Shaping a nanobody to a DUF3859 domain

The site in question mixes greasy and polar chemistry. Its strands and loops present aromatic and aliphatic side chains among acidic residues and backbone groups, so a binder has to cover the hydrophobic parts without leaving the polar ones short of partners. The target is a DUF3859 domain-containing protein from Psychromonas, possibly a single domain of it, and the binder is a nanobody. All structures and binding outcomes here are computed, and none is measured at the bench.

Target sequence: MAKKKPAIKMQTYGIYSHWDAKSKDLPQVKEFTTDIPAEIDIEFGFVINVKNARGKKAFYCIDHPNVHNKAGEPCEAFTGEVHITNNDWSFYLGDTIWAPIDDKCGPWRMTLELDGTIIADKTFNVFSGEPNTVTKQRFAYL

Starting nanobody: DVQLVESGGGLVQPGGSLRLSCAASESISNVRAMAWYRQGPGEQRELVAVINSDDSTYYADSVKGRFTISRDNAKNMVYLLMSNLRPEDTAVYYCNRKPRGPWGQGTQVTVSS

Structure prediction before any mutation:
């Protein structure tokens, strides 16, 4: 029986609910957007589905404005790997904003790579200048 | 693959002190930041303290002046020294790596007379 080729779909992207690390459930998308307000603990990223790739490794990268890119790498900011455990595999790649907020503004590129090929590639624009209707800045600089 | 293990929690009286520890299974010298969060009963997890790669530190207003975050890169340890503890500090405390770090299992701190 011939193996099927991997099938890739980005299911959701944007701003998500807070992620419960204990449950490891996927977070719920709240807004489809690539424009992300620079707020402490705002959760943003994407959910990708990968079919027919059980047993393979995927490599993720998160590149943001305070990290220098190295020559020859598609993303050198922050990388990791994840094992694909089944043939209908869903994965959340995302992050939160932490203090200080000022150095978090600008483009955040998030990629996922499988078998040497980028299978997801999303850039979020983190920006400041939001209305003051959202509670921010619970931290003091020391 | 990286694992974070918190320890040092316990039962303490108001005004008391505790030192929490977070052991990382891999080097933390190249991370962007390490953070402590806490989650009280029925509450959302909240950011408590951050130590960045340049050793700058940030604290929630509710703990400023009472808590101190520090790290020892040679031992792959992050610490939270908590002093003058209050009942509202009662929570499970979690260590977290930034960006996209794993979470530890947490350590319970209970401040009660």
């Amino acid at each position: 029986m011939a193996k099927k080729k991997p099938a890739i779909k980005m299911q959701t992207y944007g701003i998500y609910s807070h992620w419960d690390a204990k449950s490891k459930d996927l977070p719920q998308v709240k807004e489809f957007t690539t424009d992300i307000p620079a707020e402490i603990d705002i959760e943003f990223g994407f959910v990708i589905n990968v079919k027919n790739a059980r047993g393979k490794k995927a490599f993720y990268c998160i590149d943001h404005p305070n990290v220098h890119n190295k020559a020859g790498e598609p993303c050198e900011a922050f990388t990791g790997e994840v094992h694909i455990t089944n043939n209908d595999w869903s994965f959340y790649l995302g992050d939160t904003i932490w203090a200080p907020i000022d150095d978090k503004c600008g483009p955040w590129r998030m990629t996922l790579e499988l078998d040497g090929t980028i299978i997801a590639d999303k850039t979020f624009n983190v920006f400041s200048g939001e209305p003051n209707t959202v509670t921010k800045q619970r931290f003091a600089y020391l | 693959d990286v694992q974070l293990v918190e320890s040092g929690g316990g039962l303490v009286q108001p005004g008391g002190s505790l030192r929490l520890s977070c052991a990382a299974s891999e080097s933390i010298s190249n991370v962007r930041a390490m953070a402590w969060y806490r989650q009280g009963p029925g509450e959302q997890r909240e950011l408590v303290a951050v130590i960045n790669s340049d050793d700058s530190t940030y604290y929630a207003d509710s703990v400023k002046g009472r808590f101190t975050i520090s790290r020892d890169n040679a031992k792959n340890m992050v610490y939270l020294l908590m002093s003058n503890l209050r009942p509202e500090d009662t929570a499970v405390y979690y260590c977290n790596r930034k960006p996209r770090g794993p979470w530890g299992q947490g350590t319970q701190v209970t401040v009660s007379s």

Numbering is sequential along each chain and follows no antibody scheme. The starting nanobody is the current lead at the outset, and each mutant is built on and compared with the lead of the moment.

Per the model, Y59I probably does not alter affinity much. Neither the tyrosine nor the isoleucine at this CDR2 position keeps a steady contact with the target. The pose does shift, bringing the binder's W103 against target W19 and taking its Y58 off target P100, but the swap is not kept.

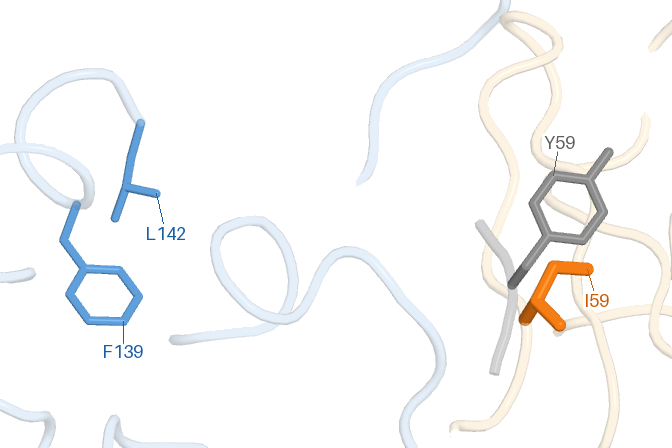
Y59I with target F139 and L142; in close-ups the old side chain is gray, the new one orange and the target's residues blue. The close-ups each come from a single predicted structure, whose polar contacts are dashed; some don't hold up in repeat predictions, and the text doesn't count them.

In this model, Y58F+R100W appears to leave the binder far worse at binding. In the lead, Y58 of CDR2 rests on target A99 and P100. R100 of CDR3 lies against target W19, Y60, I62 and L93 and hydrogen bonds to the backbone of target Y92. The mutant has no reliable placement. The rigid indole may not fit where a flexible arginine does, though the lost hydroxyl could also matter.

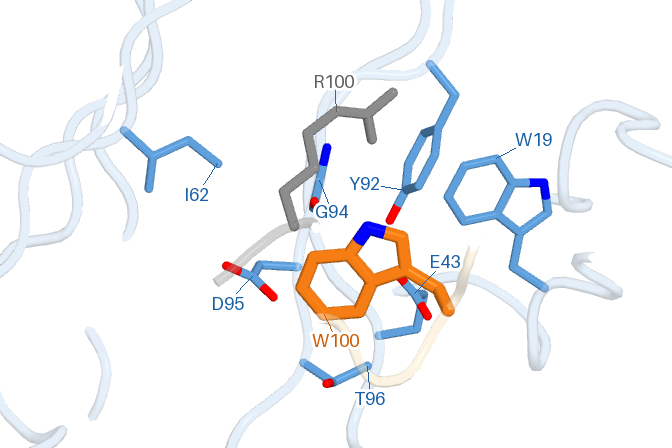
R100W overlaid on the lead's pose, with target W19, I62, Y92 and D95.

The R100F variant shows better predicted binding. Phenylalanine gives up arginine's contacts with target W19 and Y92, keeps Y60, I62 and L93, and adds F91, while its backbone hydrogen bonds to target D95. A nonpolar ring plausibly suits this hydrophobic patch better than a charge. Elsewhere, binder R45, Y58 and Y94 pick up target W19, I40 and A21, respectively, while Y58 leaves target P100 and hydrogen bonds to target D41 and T96 lapse. This mutant becomes the current lead.

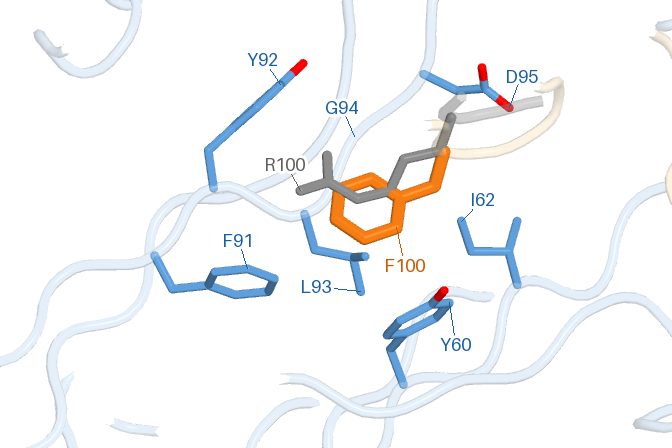
R100F with target Y60, I62, F91, L93 and D95.

Per the model, R97K+K98R probably lowers affinity sharply. In the lead's CDR3, R97 hydrogen bonds to target Y60 and leans on F78, and K98 lies along target W98. The exchange preserves charge, yet no dependable pose emerges, suggesting that side-chain shape or hydrogen-bond geometry matters at one or both positions.

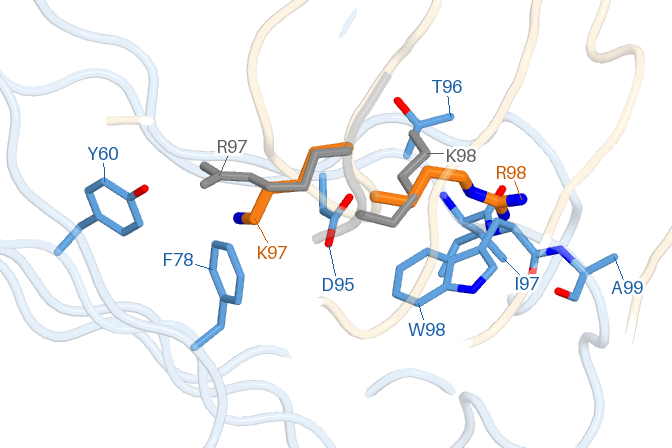
R97K+K98R overlaid on the lead's pose, with target Y60, F78 and W98.

In this model, N52H+P99N appears to leave the binder much worse at binding. The lead's N52, in CDR2, hydrogen bonds to target W98, and its P99, in CDR3, nestles against target I62, F78 and W98. The mutant cannot be placed with confidence. Histidine may miss the hydrogen bond, or a polar asparagine may be a poor substitute for the proline ring.

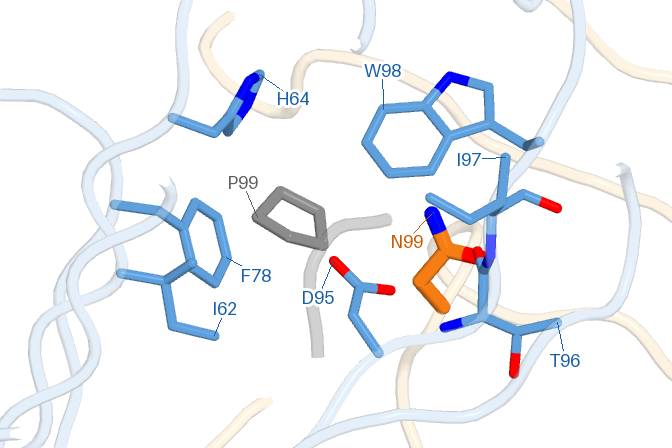
P99N overlaid on the lead's pose, with target I62, F78 and W98.

The F100D variant shows far poorer predicted binding and has no convincing pose. This lone swap removes the ring that covers target Y60, I62, F91 and L93. A short carboxylate is costly to bury among such residues, and the nearby target D95 may repel it.

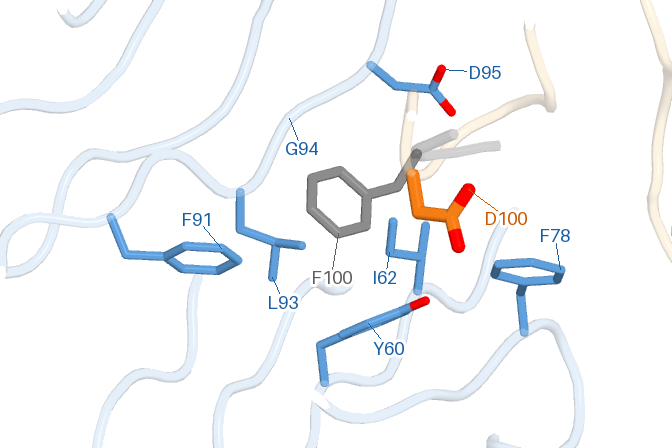
F100D overlaid on the lead's pose, with target Y60, I62, L93 and D95.

Per the model, N30D+F100Y probably cuts affinity severely. The lead's N30, in CDR1, only grazes target F78, whereas F100 is well seated in the hydrophobic patch. The mutant's pose is uncertain. Tyrosine may push a hydroxyl where it has no room or partner, but the new CDR1 charge cannot be cleared of blame.

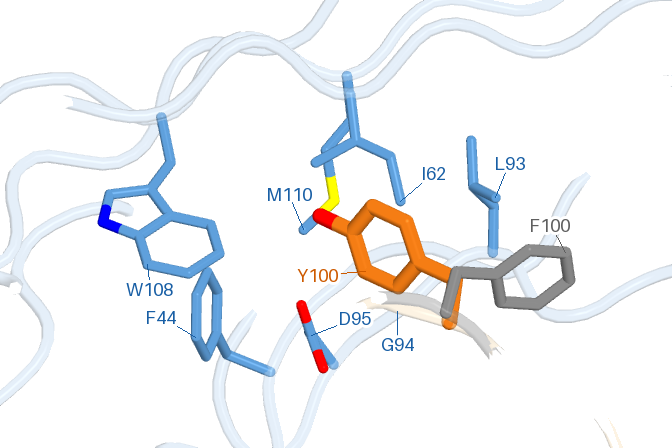
F100Y overlaid on the lead's pose, with target I62, L93, W108 and M110.

In this model, R97Y+P99F appears to leave the binder far worse at binding, with no settled pose. The swaps replace the arginine that bonds to target Y60 and the compact proline that meets target I62, F78 and W98. An aromatic surface does not guarantee space for more rings, and these may crowd it or reshape CDR3.

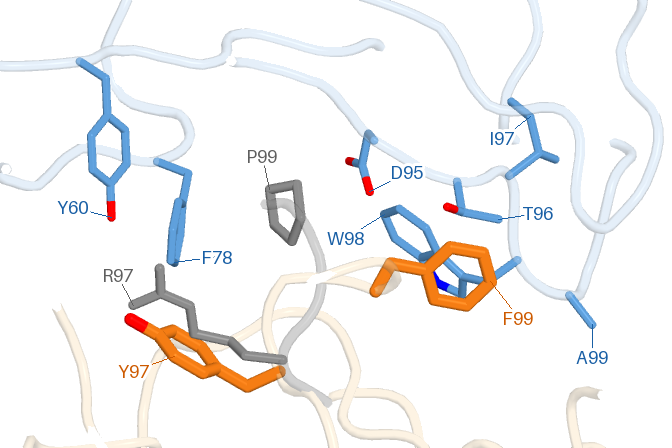
R97Y+P99F overlaid on the lead's pose, with target Y60, F78 and W98.

The R97N variant shows much poorer predicted binding and yields no trustworthy complex. Here position 97 changes alone, so the arginine itself evidently matters. Asparagine can hydrogen bond, but it is uncharged and probably too short to reach target Y60 while lying against F78.

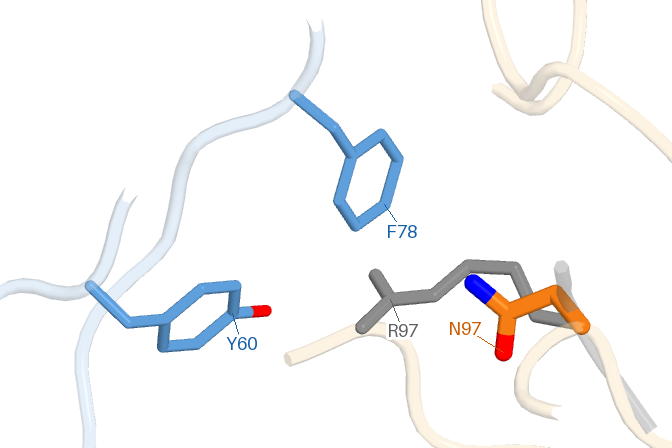
R97N overlaid on the lead's pose, with target Y60 and F78.

Per the model, R32L+S53R probably boosts affinity. In CDR1, leucine keeps arginine's contacts with target H64, V67 and W98, loses its hydrogen bond to the A77 backbone and adds C75. In CDR2, R53 also reaches target C75, where serine had no steady partner. Binder L47 and V50 close in on target W98, while Y58 leaves target I40. Fuller nonpolar cover of that tryptophan may explain the gain, though neither swap is isolated. Both enter the current lead.

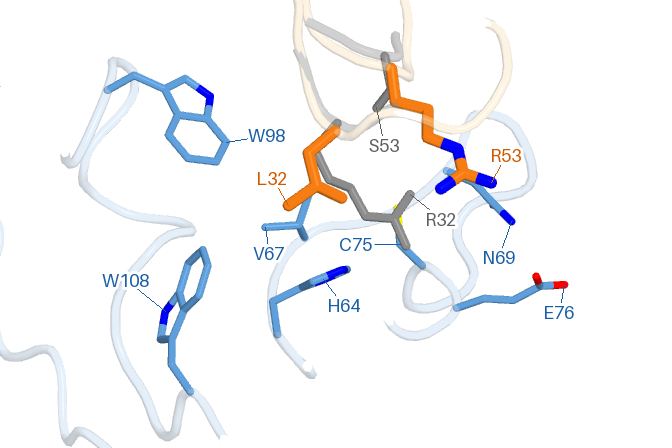
R32L+S53R with target H64, V67, C75 and W98.

In this model, P99G appears to leave the binder a great deal worse at binding. The lead's proline sits on target I62 and F78, and without it the model finds no firm pose. Glycine removes the ring and frees the backbone, so both packing and the shape of CDR3 probably suffer.

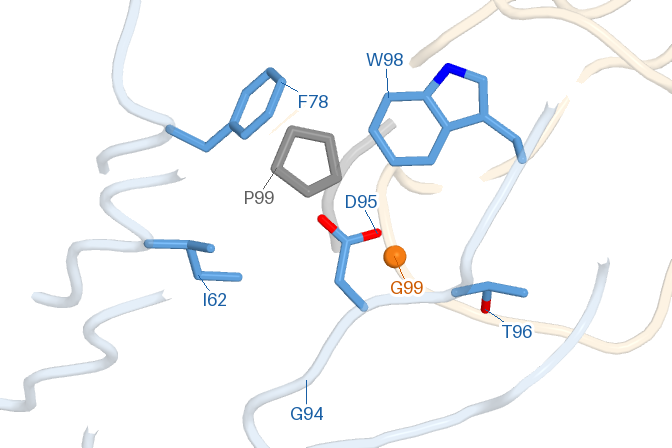
P99G with target I62, F78 and W98.

The D54S+F100W variant shows far poorer predicted binding, and its placement is unreliable. The swaps remove the CDR2 aspartate that touches target K70 and enlarge the ring on target Y60, I62, F91 and L93. Tryptophan at 100 has now fared badly with different partner swaps, which suggests it is too bulky without proving so.

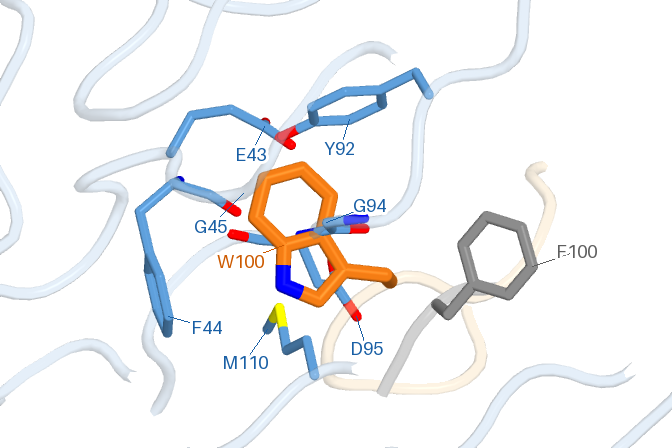
F100W overlaid on the lead's pose, with target F44, Y92, D95 and M110.

Per the model, L32V+F100L probably lowers affinity steeply. The shorter V32 keeps target W98 and gains F78 but loses H64, V67 and C75. L100 stays on target Y60, I62 and L93, trading F91 for F78 and G94, and loses the backbone bond to D95. Binder R97 also comes away from target Y60 and F78. Since L100 still covers the patch, the losses at 32 and 97 may be the larger problem.

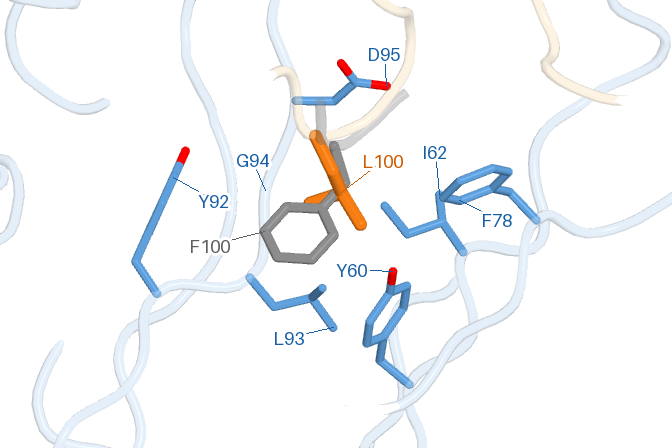
F100L with target Y60, I62, F78, L93 and G94.

In this model, V31W+F100I appears to leave the binder better at binding. W31 in CDR1 meets target F78, as valine did, but with a broader face. I100 touches the same target residues as L100 did: Y60, I62, F78, L93 and G94. Its backbone bond to target D95 goes, but binder N96 and the G101 backbone now bond to that aspartate. Binder D1 reaches target V82, while L32 slips off target V67. Snugger packing around target F78 is a possible cause, and the swaps enter the current lead together, with the credit undivided.

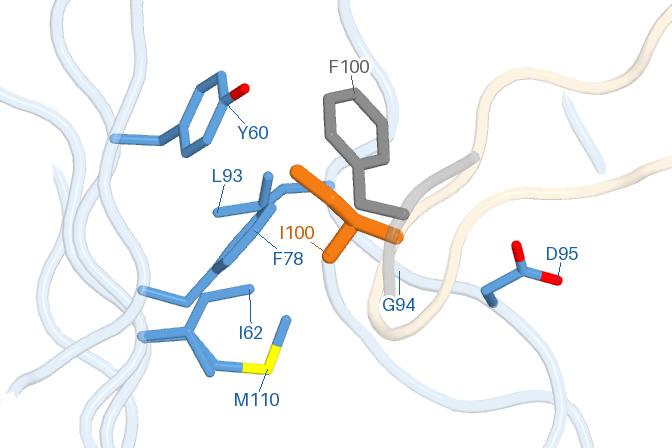
F100I with target Y60, I62, F78, L93 and G94.

The V50K+N52W variant shows much poorer predicted binding, without a credible pose. Both CDR2 residues serve target W98 in the lead, V50 by packing and N52 by a hydrogen bond. Lysine brings a charge to a nonpolar contact, and tryptophan replaces a small amide with a large ring. Either could disrupt the fit.

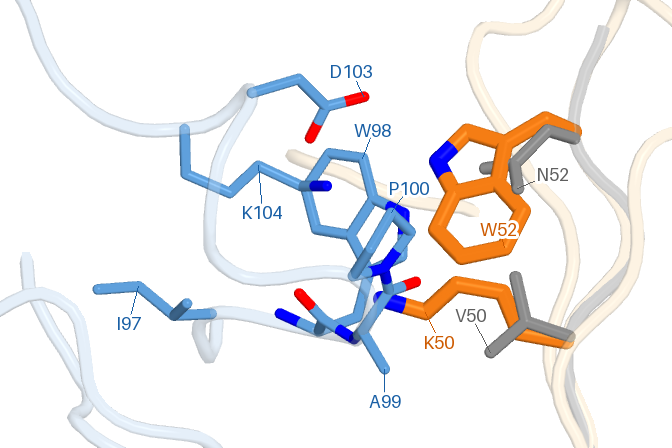
V50K+N52W overlaid on the lead's pose, with target I97, W98 and A99.

Per the model, L32V+R97Q probably lowers affinity greatly, and the pose is left in doubt. The lead's L32 covers target H64 and W98, and its R97 engages target Y60 and F78. Both replacements are shorter, and glutamine also drops the charge. The result fits the earlier losses at these positions but cannot separate them.

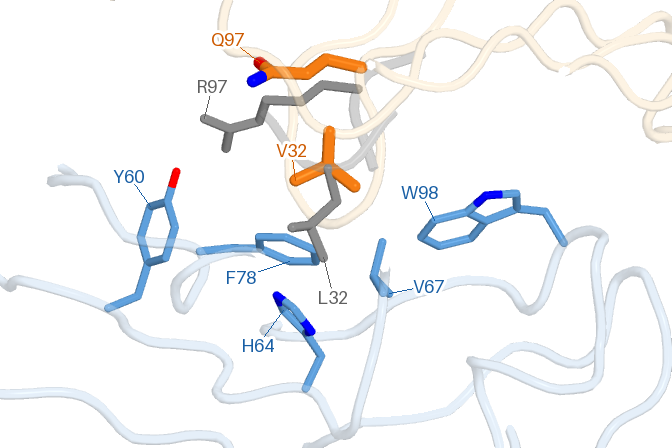
L32V+R97Q with target Y60, H64, F78 and W98.

In this model, I100K appears to leave the binder worse at binding. Lysine still lies against target Y60, I62 and L93, and its backbone bonds to D95, but it loses F78 and G94. Binder D1 also releases target V82 and H83. As with the original arginine, a long hydrocarbon stem seems to stand in only partly for a nonpolar side chain.

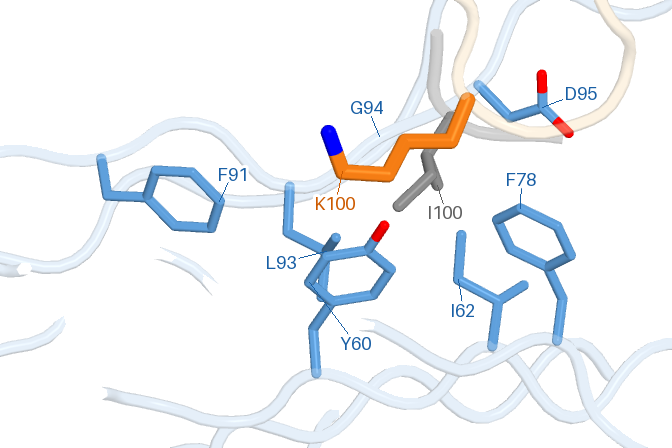
I100K with target Y60, I62, F78, L93 and D95.

The R97K+I100T variant shows far poorer predicted binding. K97 only brushes target Y60, without arginine's hydrogen bond or its contact with F78. The smaller, more polar T100 keeps target I62 and L93 and makes a backbone bond to D95, but loses Y60, F78 and G94. Binder N96 and G101 lose their bonds to target D95, and D1 a bond to target H83, although L32 regains target V67. Both swaps uncover the same aromatic residues, a likely source of the decline.

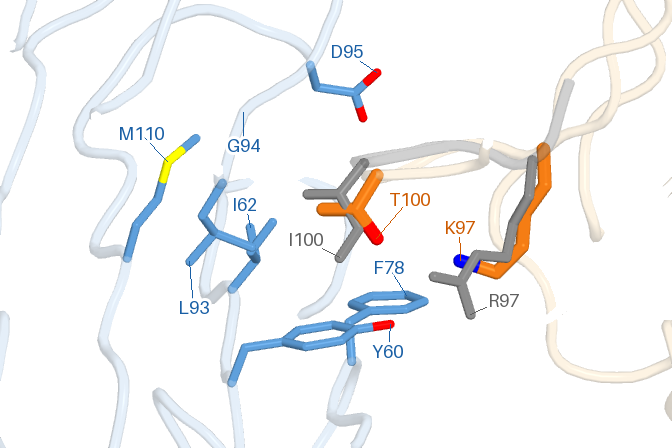
R97K+I100T with target Y60, I62, F78 and L93.

The best design overall is the last lead, which differs from the start by V31W+R32L+S53R+R100I. It is predicted to bind far better than the starting nanobody, and its modelled interface is moderately confident.

Final nanobody: DVQLVESGGGLVQPGGSLRLSCAASESISNWLAMAWYRQGPGEQRELVAVINRDDSTYYADSVKGRFTISRDNAKNMVYLLMSNLRPEDTAVYYCNRKPIGPWGQGTQVTVSS

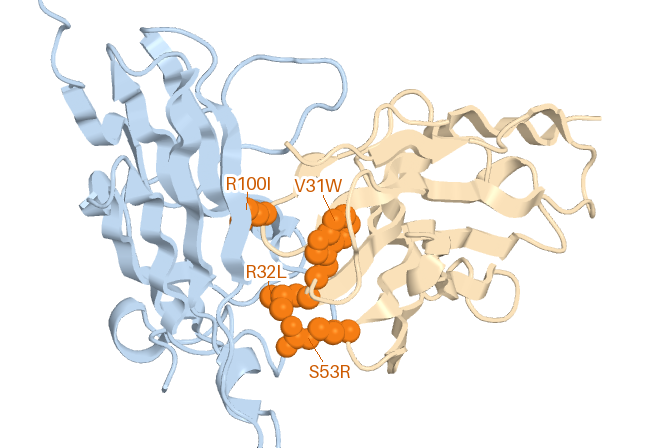
The whole final complex, with the target pale blue, the binder pale orange and the side chains that differ from the start as orange spheres.

For this target, the predictions favor a CDR3 that fits closely over the strand surface. Binder position 100 does best with a fully nonpolar side chain, phenylalanine or isoleucine, against target Y60, I62 and L93, although the leucine mutant shows that hydrophobicity there is no guarantee. Position 97 favors arginine, reaching target Y60 and F78, and position 99 favors proline, against target F78. Binder N96, K98 and the G101 backbone supply polar partners for target D95, with K98 forming a salt bridge and also bonding to target T96.

The other center is target W98, where the favored design places nonpolar L32, A33 and V50 and a hydrogen bond from N52. Binder W31 adds cover on target F78. It and R53 each arrive alongside another swap, and R53 is not among the final contacts, so their individual worth is unknown.

The predictions argue most directly against charge at binder position 100, especially an acid, against shortening R97 and against removing the P99 ring. With less certainty, because those swaps come in pairs, they also disfavor tryptophan, tyrosine or threonine at 100, valine at 32, and added charge or bulk at 50 and 52.